The target was YhcF, a bacterial DNA-binding transcriptional regulator of the GntR family.

Target sequence: MDFDPMSPIWLQVVNRIKSSIVTGTIGPGEKLPGGRDLALQFSINPNTAARVYQELEREGLCETRRGMGTYVTENRETISALRAQMASEAADRFFRDLAALGMDHDDAIRFLNERKDTDHA

Starting minibinder: SLEEEFKLMLKISDYYQKLKALVKSYIASGKLNEEKRKEILKAYGDLQKLLEENKDKVEDEEVKKFIKNGFVESRKLLIAFLKFEEEMRKKAQ

A model of the two together, with the target as the first chain:
């Protein structure tokens, strides 16, 4: 488990769980680990684990059912919107990274077109 | 409070990412630039002030470690910046 030392660990765990949700590794309506189990799985302290679930609930991605635990939303539109948002952020990051190498937007698009043949290998 | 300490980590991360972007862009330019130099030194100073003001006020172990990382990682960026400027000055000779 390799965490970026300059990004808050709770945010990195949130993003990892989001990725699991959008890829379907954790499905709609699926039960998430309890806070203690989450802390053990990610080797984070209980305060951080609580923050992770608080943030996921704030974004509408999970809900706590009294006496039963925390569950991924069943709202497929919310999950689809999250996937689109995450893809957009990844694209923005890609263009920013290439811009730091001196590539403008057209350079980056040309680069992507040159790489698309990898799907036929 | 714990909420304030978690917010502090976000603020430190934002300051660090700004500094990192400035240093990387400057090095990629391959040219000395006084305006970029001033921006980097200000961003570095702002981050050092934030870290120093809070290093003895936080209680959460993960937040303490994050502050220590901030000092270490920002120093690495400063060293890279200084080496770049030294190298460029030699080329201007």

All structures and outcomes here came from computed predictions of the interface, not from measurements.

The first step made F6L and D60E in the starting design, the initial baseline. Binder Phe6, in helix 1, had rested against target Trp10, Asn47 and Arg51, while binder Asp60, in a loop, had hydrogen-bonded to target Asn45 and Asn47. Predicted affinity fell, and both changes were dropped. Leu6 reached only target Arg51 and Glu60 had no stable partner, so either could have been responsible.

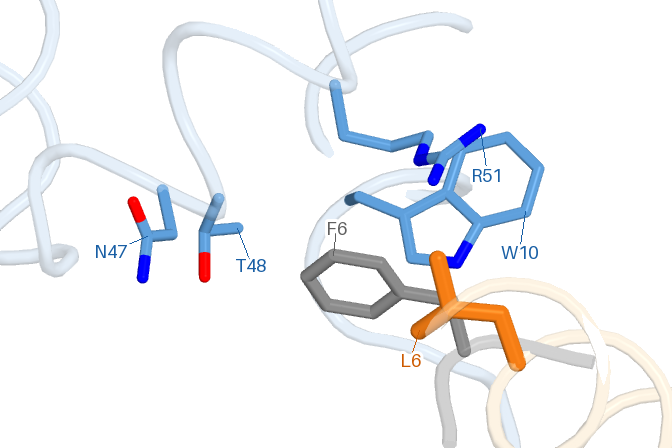
F6L beside target Trp10, Asn47 and Arg51, with the old side chain gray, the new one orange and target residues blue. Dashes in these pictures mark polar contacts in a single prediction; some don't hold up in repeat predictions, and the text doesn't count them.

Next came A28F and E73D. Binder Ala28, in helix 1, had grazed target Ala100, and binder Glu73, in helix 3, had lain against target Met6. This was a poorer predicted binder. Phe28 reached target Leu101 and Gly102, and Asp73 stayed on target Met6, so the contacts did not explain the decline.

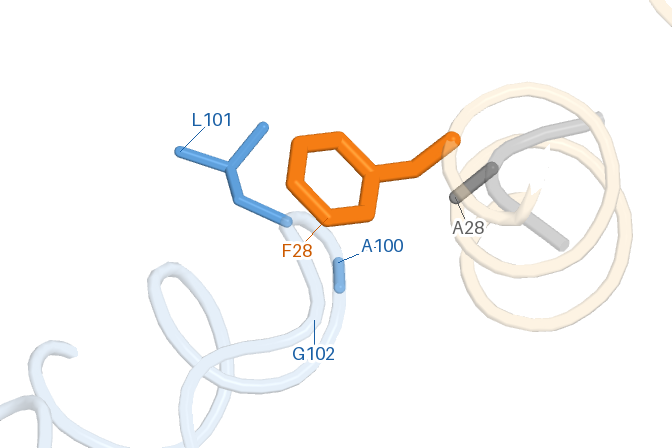
A28F near target Ala100, Leu101 and Gly102.

K7E and E61P altered binder residues in helices 1 and 3 that had no lasting contact with the target. Predicted affinity rose, and both entered the baseline. Glu7 took over from binder Glu3 in a salt bridge to target Arg51, while Pro61 brushed target Asn45. Replacing a positive charge near an arginine with a negative one plausibly helped, though the proline may also have contributed.

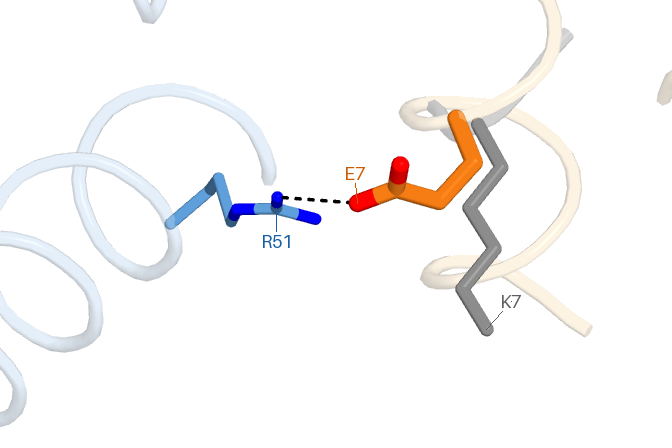
K7E beside target Arg51.

The following step combined P61E with E62Q. Binder Pro61 had skimmed target Asn45, and binder Glu62 had hydrogen-bonded to that residue's backbone and to target Thr48. Predicted affinity held about level, and the baseline stood. Gln62 preserved those bonds and added packing against target Ile44, while Glu61 had no steady partner. An amide could apparently stand in for the acid at position 62.

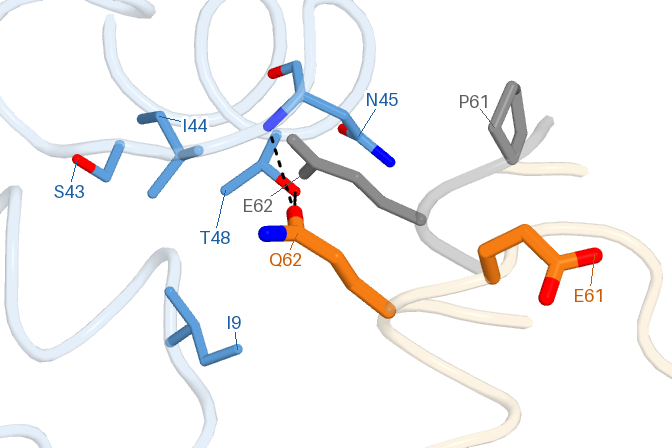
E62Q and P61E near target Ile44, Asn45 and Thr48.

F6I replaced the binder ring that lay against target Trp10, Asn47, Thr48 and Arg51. Predicted affinity fell sharply. Ile6 retained only target Trp10 and Arg51, and binder Glu7 ceded its salt bridge to Glu3. A short, branched side chain probably could not cover the same surface as a flat ring.

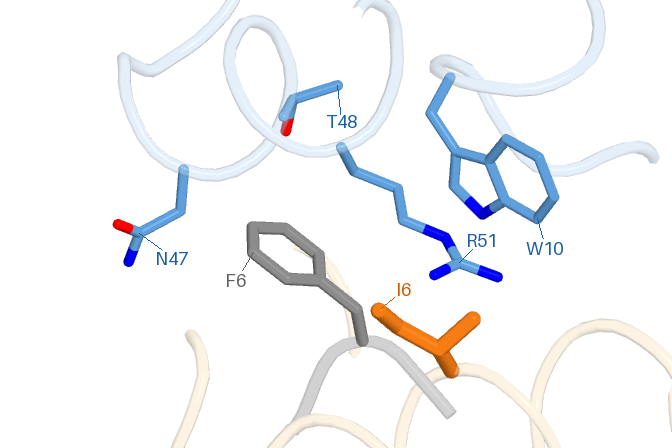
F6I among target Trp10, Asn47, Thr48 and Arg51.

With D60T, the binder exchanged the aspartate that had bonded to target Asn45 and Asn47. The result was a poorer predicted binder. Thr60 made no lasting contact, and binder Glu62 let go of target Asn45. Threonine seemed unable to replace the carboxylate as a hydrogen-bond partner.

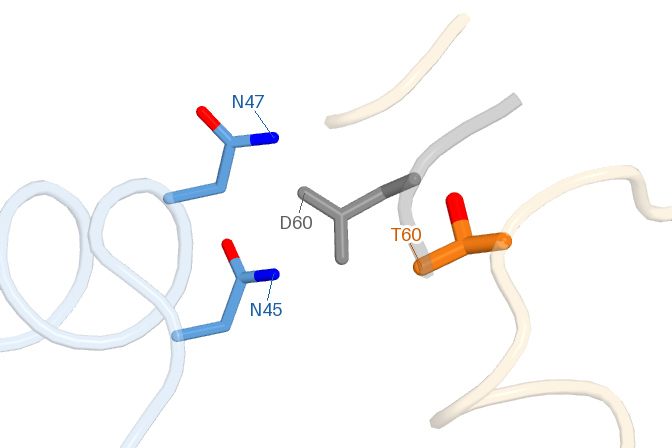
D60T beside target Asn45 and Asn47.

M9E changed a binder methionine in helix 1 that had leaned on target Pro8. This gave a better predicted binder, which became the baseline. Glu9 kept that packing and added a hydrogen bond to target Trp10. The gain likely came from offering an acceptor to the tryptophan while remaining long enough to cover the proline.

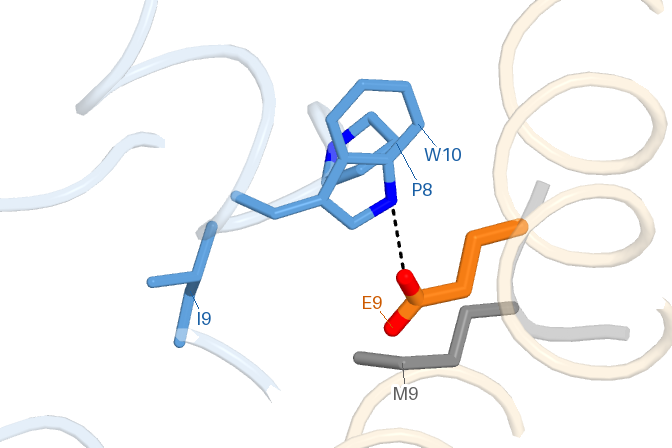
M9E near target Pro8, Ile9 and Trp10.

N33S altered a binder loop residue with no stable target partner. Predicted affinity was essentially unchanged, and the change was not kept. Ser33 likewise stayed out of the interface.

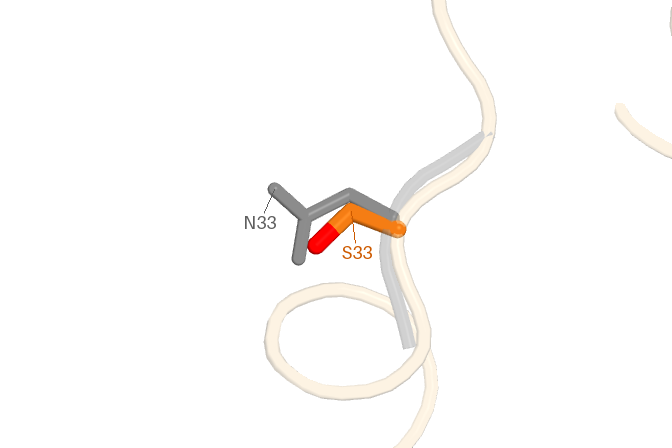
N33S, with the old binder overlaid on the new pose and no target residue near enough to draw.

E9K reversed the charge of the binder residue that touched target Pro8 and bonded to target Trp10. Predicted affinity fell steeply. Lys9 still met the proline but lost the hydrogen bond, and binder Asp60 and Glu62 lost bonds too. Since methionine had also lacked the tryptophan bond, the positive charge may have carried a further cost.

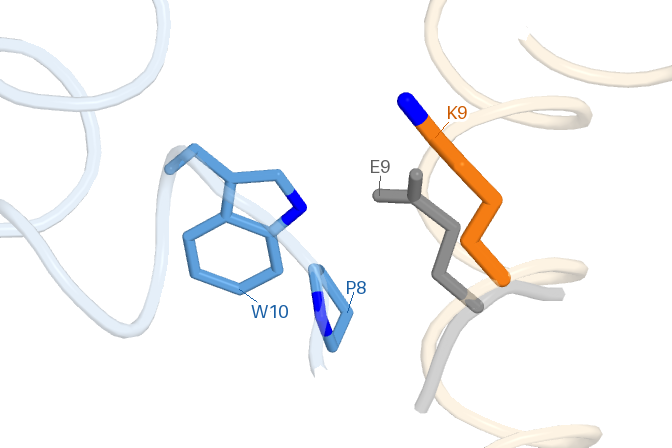
E9K beside target Pro8 and Trp10.

Another step paired F6W with E7K. Binder Phe6 had contacted target Trp10, Asn47 and Arg51, and binder Glu7 had formed the salt bridge to that arginine. The pair made a poorer predicted binder. Trp6 kept the ring's partners, but Lys7 lost the bridge, and binder Asp60 no longer bonded to target Asn47. The lost charge pairing was a plausible cause, although the larger ring could not be excluded.

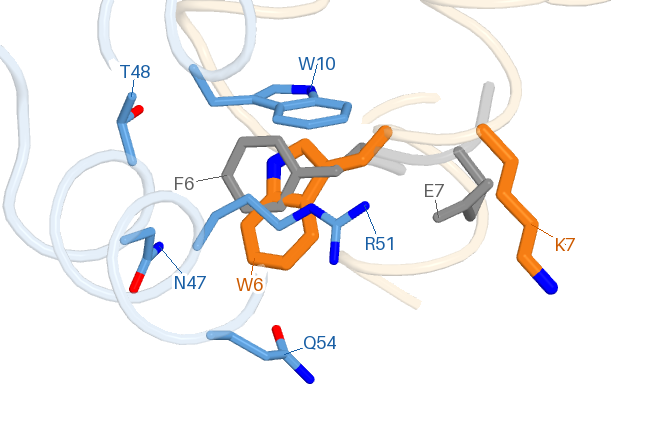
F6W and E7K near target Trp10, Asn47 and Arg51.

L2V and E73F changed binder Leu2, which had touched target Asn47, and binder Glu73, which had lain on target Pro5 and Met6. Predicted affinity hardly moved, and neither was adopted. Both new side chains kept the same partners, suggesting some tolerance at these positions.

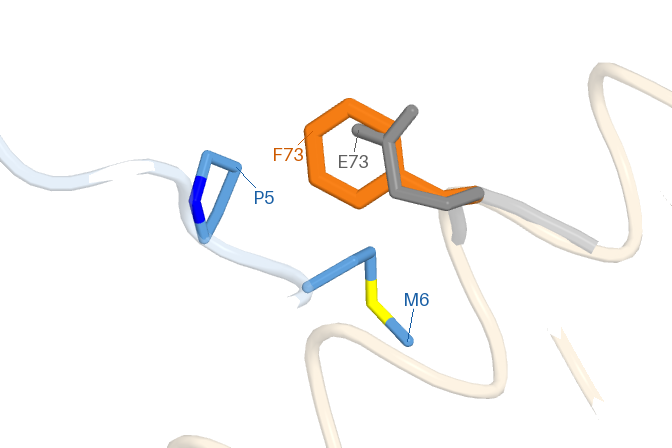
E73F beside target Pro5 and Met6.

E3K and F6Y followed. Binder Glu3 had only grazed target Arg51, whereas binder Phe6 had sat against target Trp10, Asn47 and Arg51. Predicted affinity fell. Lys3 had no steady contact, and Tyr6 lost target Asn47. The added hydroxyl may have shifted the ring, or the lysine may have been unfavorable near the arginine.

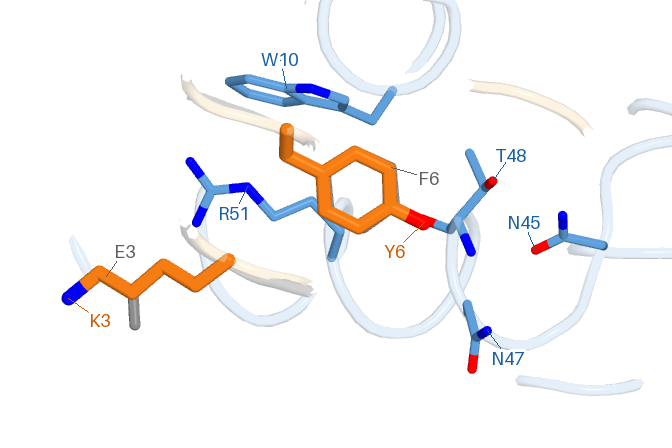
F6Y and E3K near target Trp10, Asn47 and Arg51.

In binder helix 3, F66L and N69A were made together. Phe66 had covered target Pro5, Met6, Ser7 and Pro8, and binder Asn69 had hydrogen-bonded to the backbone of target Pro5. This design was a poorer predicted binder. Leu66 reached only target Met6, and Ala69 touched target Pro5 without bonding. Together the smaller side chains probably loosened the hold on this target loop.

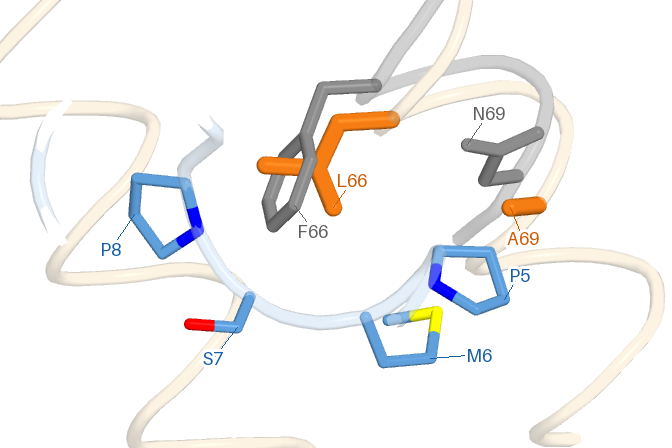
F66L and N69A along target Pro5, Met6, Ser7 and Pro8.

E62K and F66P replaced the binder glutamate bonded to target Asn45 and Thr48 and the ring spanning target Pro5 to Pro8. Predicted affinity fell far below the baseline. The binder could not be placed reliably, so its contacts were unknown. Proline within a helix and a reversed charge were both plausible disruptions.

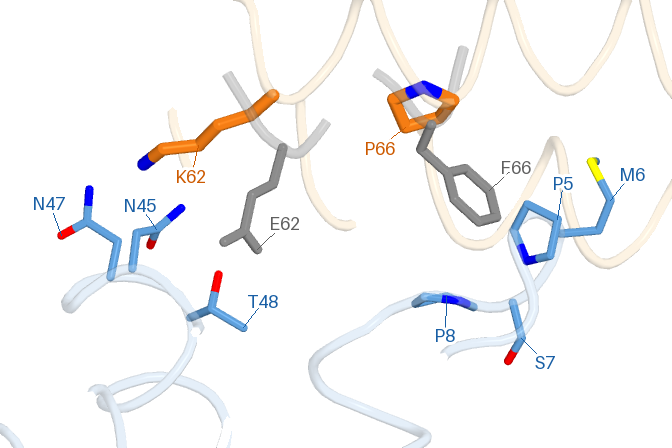
E62K and F66P with target Pro5 to Pro8, Asn45 and Thr48.

The next step made S25D and D60E. Binder Ser25, in helix 1, had lacked a stable partner, while binder Asp60 had bonded to target Asn45 and Asn47. Predicted affinity rose, and both were carried forward. Asp25 remained unengaged, whereas Glu60 both packed against and hydrogen-bonded to target Asn47. Its extra length may have helped, but the changes were not separated. Glu60 had found no steady partner alongside F6L earlier, so its fit seemed to depend on its surroundings.

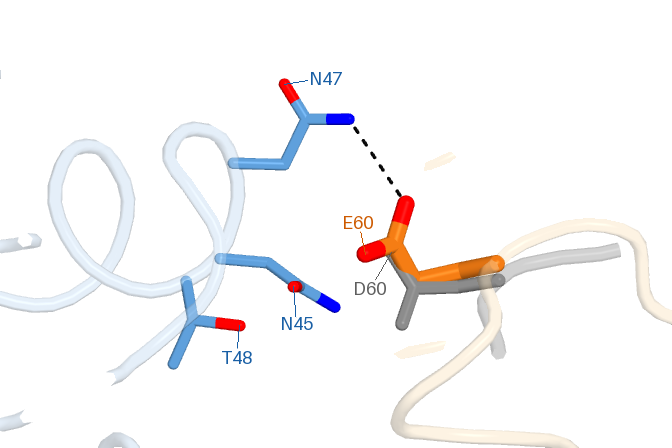
D60E near target Asn45, Asn47 and Thr48.

L2S came with E62L. Binder Leu2 had touched target Asn47, and in this baseline binder Glu62 lay against target Ile9 and Thr48, bonding to the isoleucine's backbone and to the threonine. The outcome was a much poorer predicted binder. Ser2 gained a hydrogen bond to target Asn47, while Leu62 kept the packing without the bonds. Losing those polar links was a likely cause, though Ser2 may have shared in it.

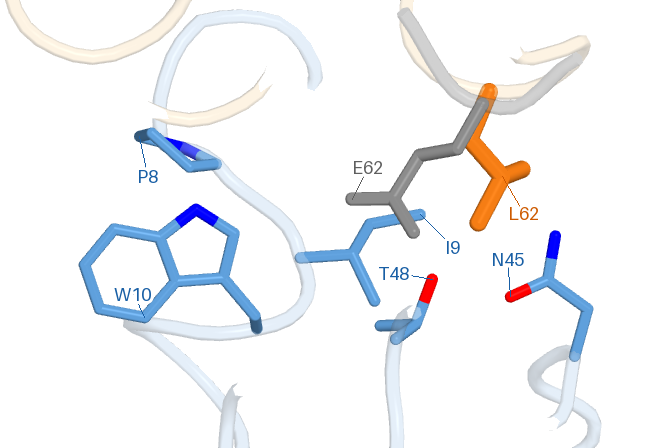
E62L near target Ile9, Asn45 and Thr48.

F6L was then combined with E62L. The binder's Phe6 had covered target Trp10, Asn47, Thr48 and Arg51, and its Glu62 had bonded to target Ile9 and Thr48. Predicted affinity fell a long way. Leu6 held only target Trp10 and Arg51, Leu62 had no lasting contact, and binder Glu9 lost its hydrogen bond. Packing and polar contacts appeared to have weakened together.

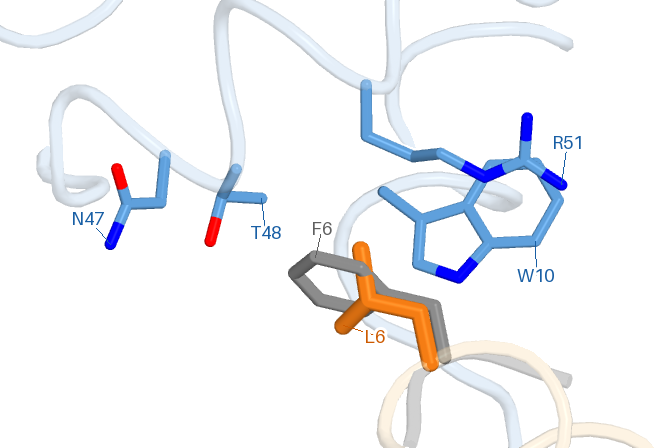
F6L among target Trp10, Asn47, Thr48 and Arg51.

E9A and E62R exchanged binder Glu9, which had bonded to target Trp10, and binder Glu62, which had bonded to target Ile9 and Thr48. A far poorer predicted binder resulted, and no trustworthy arrangement of the complex emerged. Neither new side chain could accept hydrogen bonds as glutamate had, which offered a possible reason.

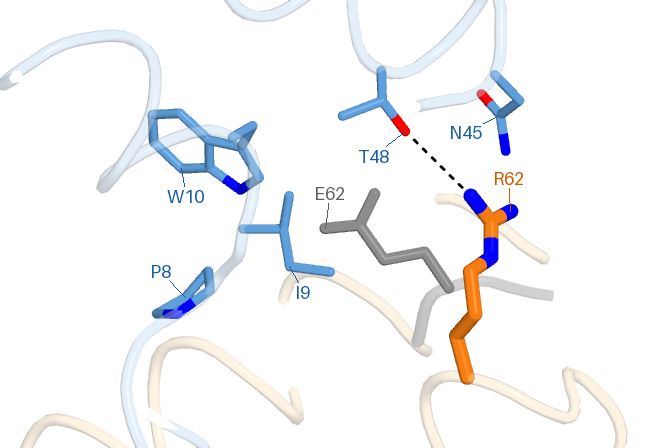
E62R with target Pro8, Ile9, Trp10 and Thr48.

F6T and E9M changed the binder ring lying on target Trp10, Asn47, Thr48 and Arg51, and the glutamate that met target Pro8 and Trp10. Predicted affinity fell markedly. Thr6 touched the tryptophan and hydrogen-bonded to the arginine but lost the other partners, while binder Met9 kept only the proline. The new bond apparently could not offset the missing ring and carboxylate.

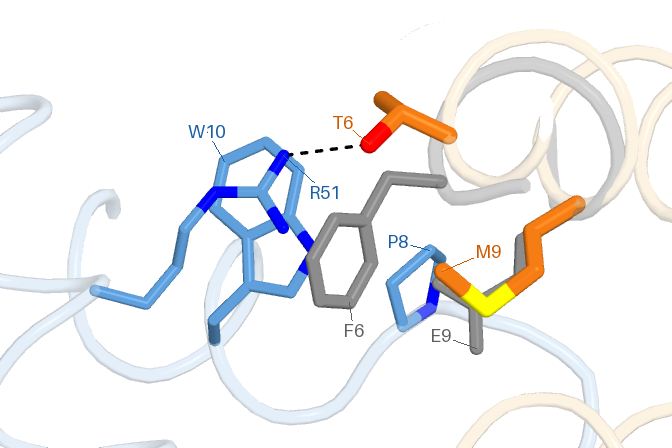
F6T and E9M near target Pro8, Trp10 and Arg51, with the old binder overlaid on the new pose.

The best design overall carried K7E, M9E, S25D, D60E and E61P. It was a far better predicted binder than the start, with a confidently modelled interface.

Final sequence: SLEEEFELELKISDYYQKLKALVKDYIASGKLNEEKRKEILKAYGDLQKLLEENKDKVEEPEVKKFIKNGFVESRKLLIAFLKFEEEMRKKAQ

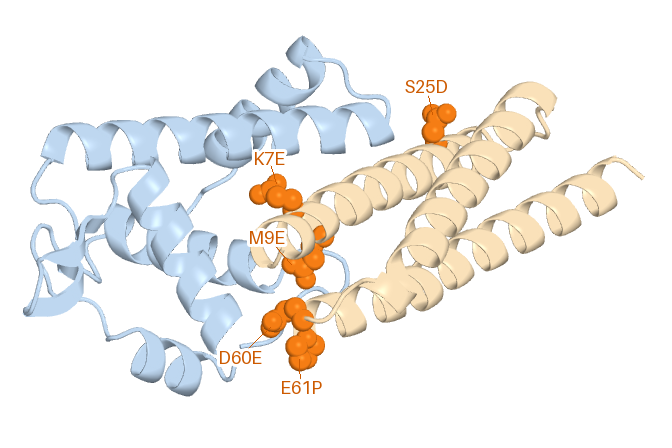
The final complex, with the target pale blue, the binder pale orange and side chains that differ from the start as orange spheres.

Against this target, the predictions favored aromatic packing surrounded by hydrogen-bond acceptors. Binder position 6 did best as phenylalanine, spread across target Trp10, Asn47, Thr48 and Arg51. Binder Phe66 and Asn69 held the target's Pro5 to Pro8 loop, alongside the untested binder Ser13 and Tyr16. The favored design had glutamate at binder position 7 for target Arg51, at 9 for target Trp10, at 60 for target Asn47, and at 62 for target Thr48 and the Ile9 backbone. Glutamine also appeared acceptable at 62, and binder positions 2 and 73 allowed some variation.

The predictions argued most directly against isoleucine at binder position 6, lysine at 9 and threonine at 60. Paired changes further suggested avoiding other replacements for Phe6 or Phe66, lysine near target Arg51, and leucine or a positive charge at binder position 62.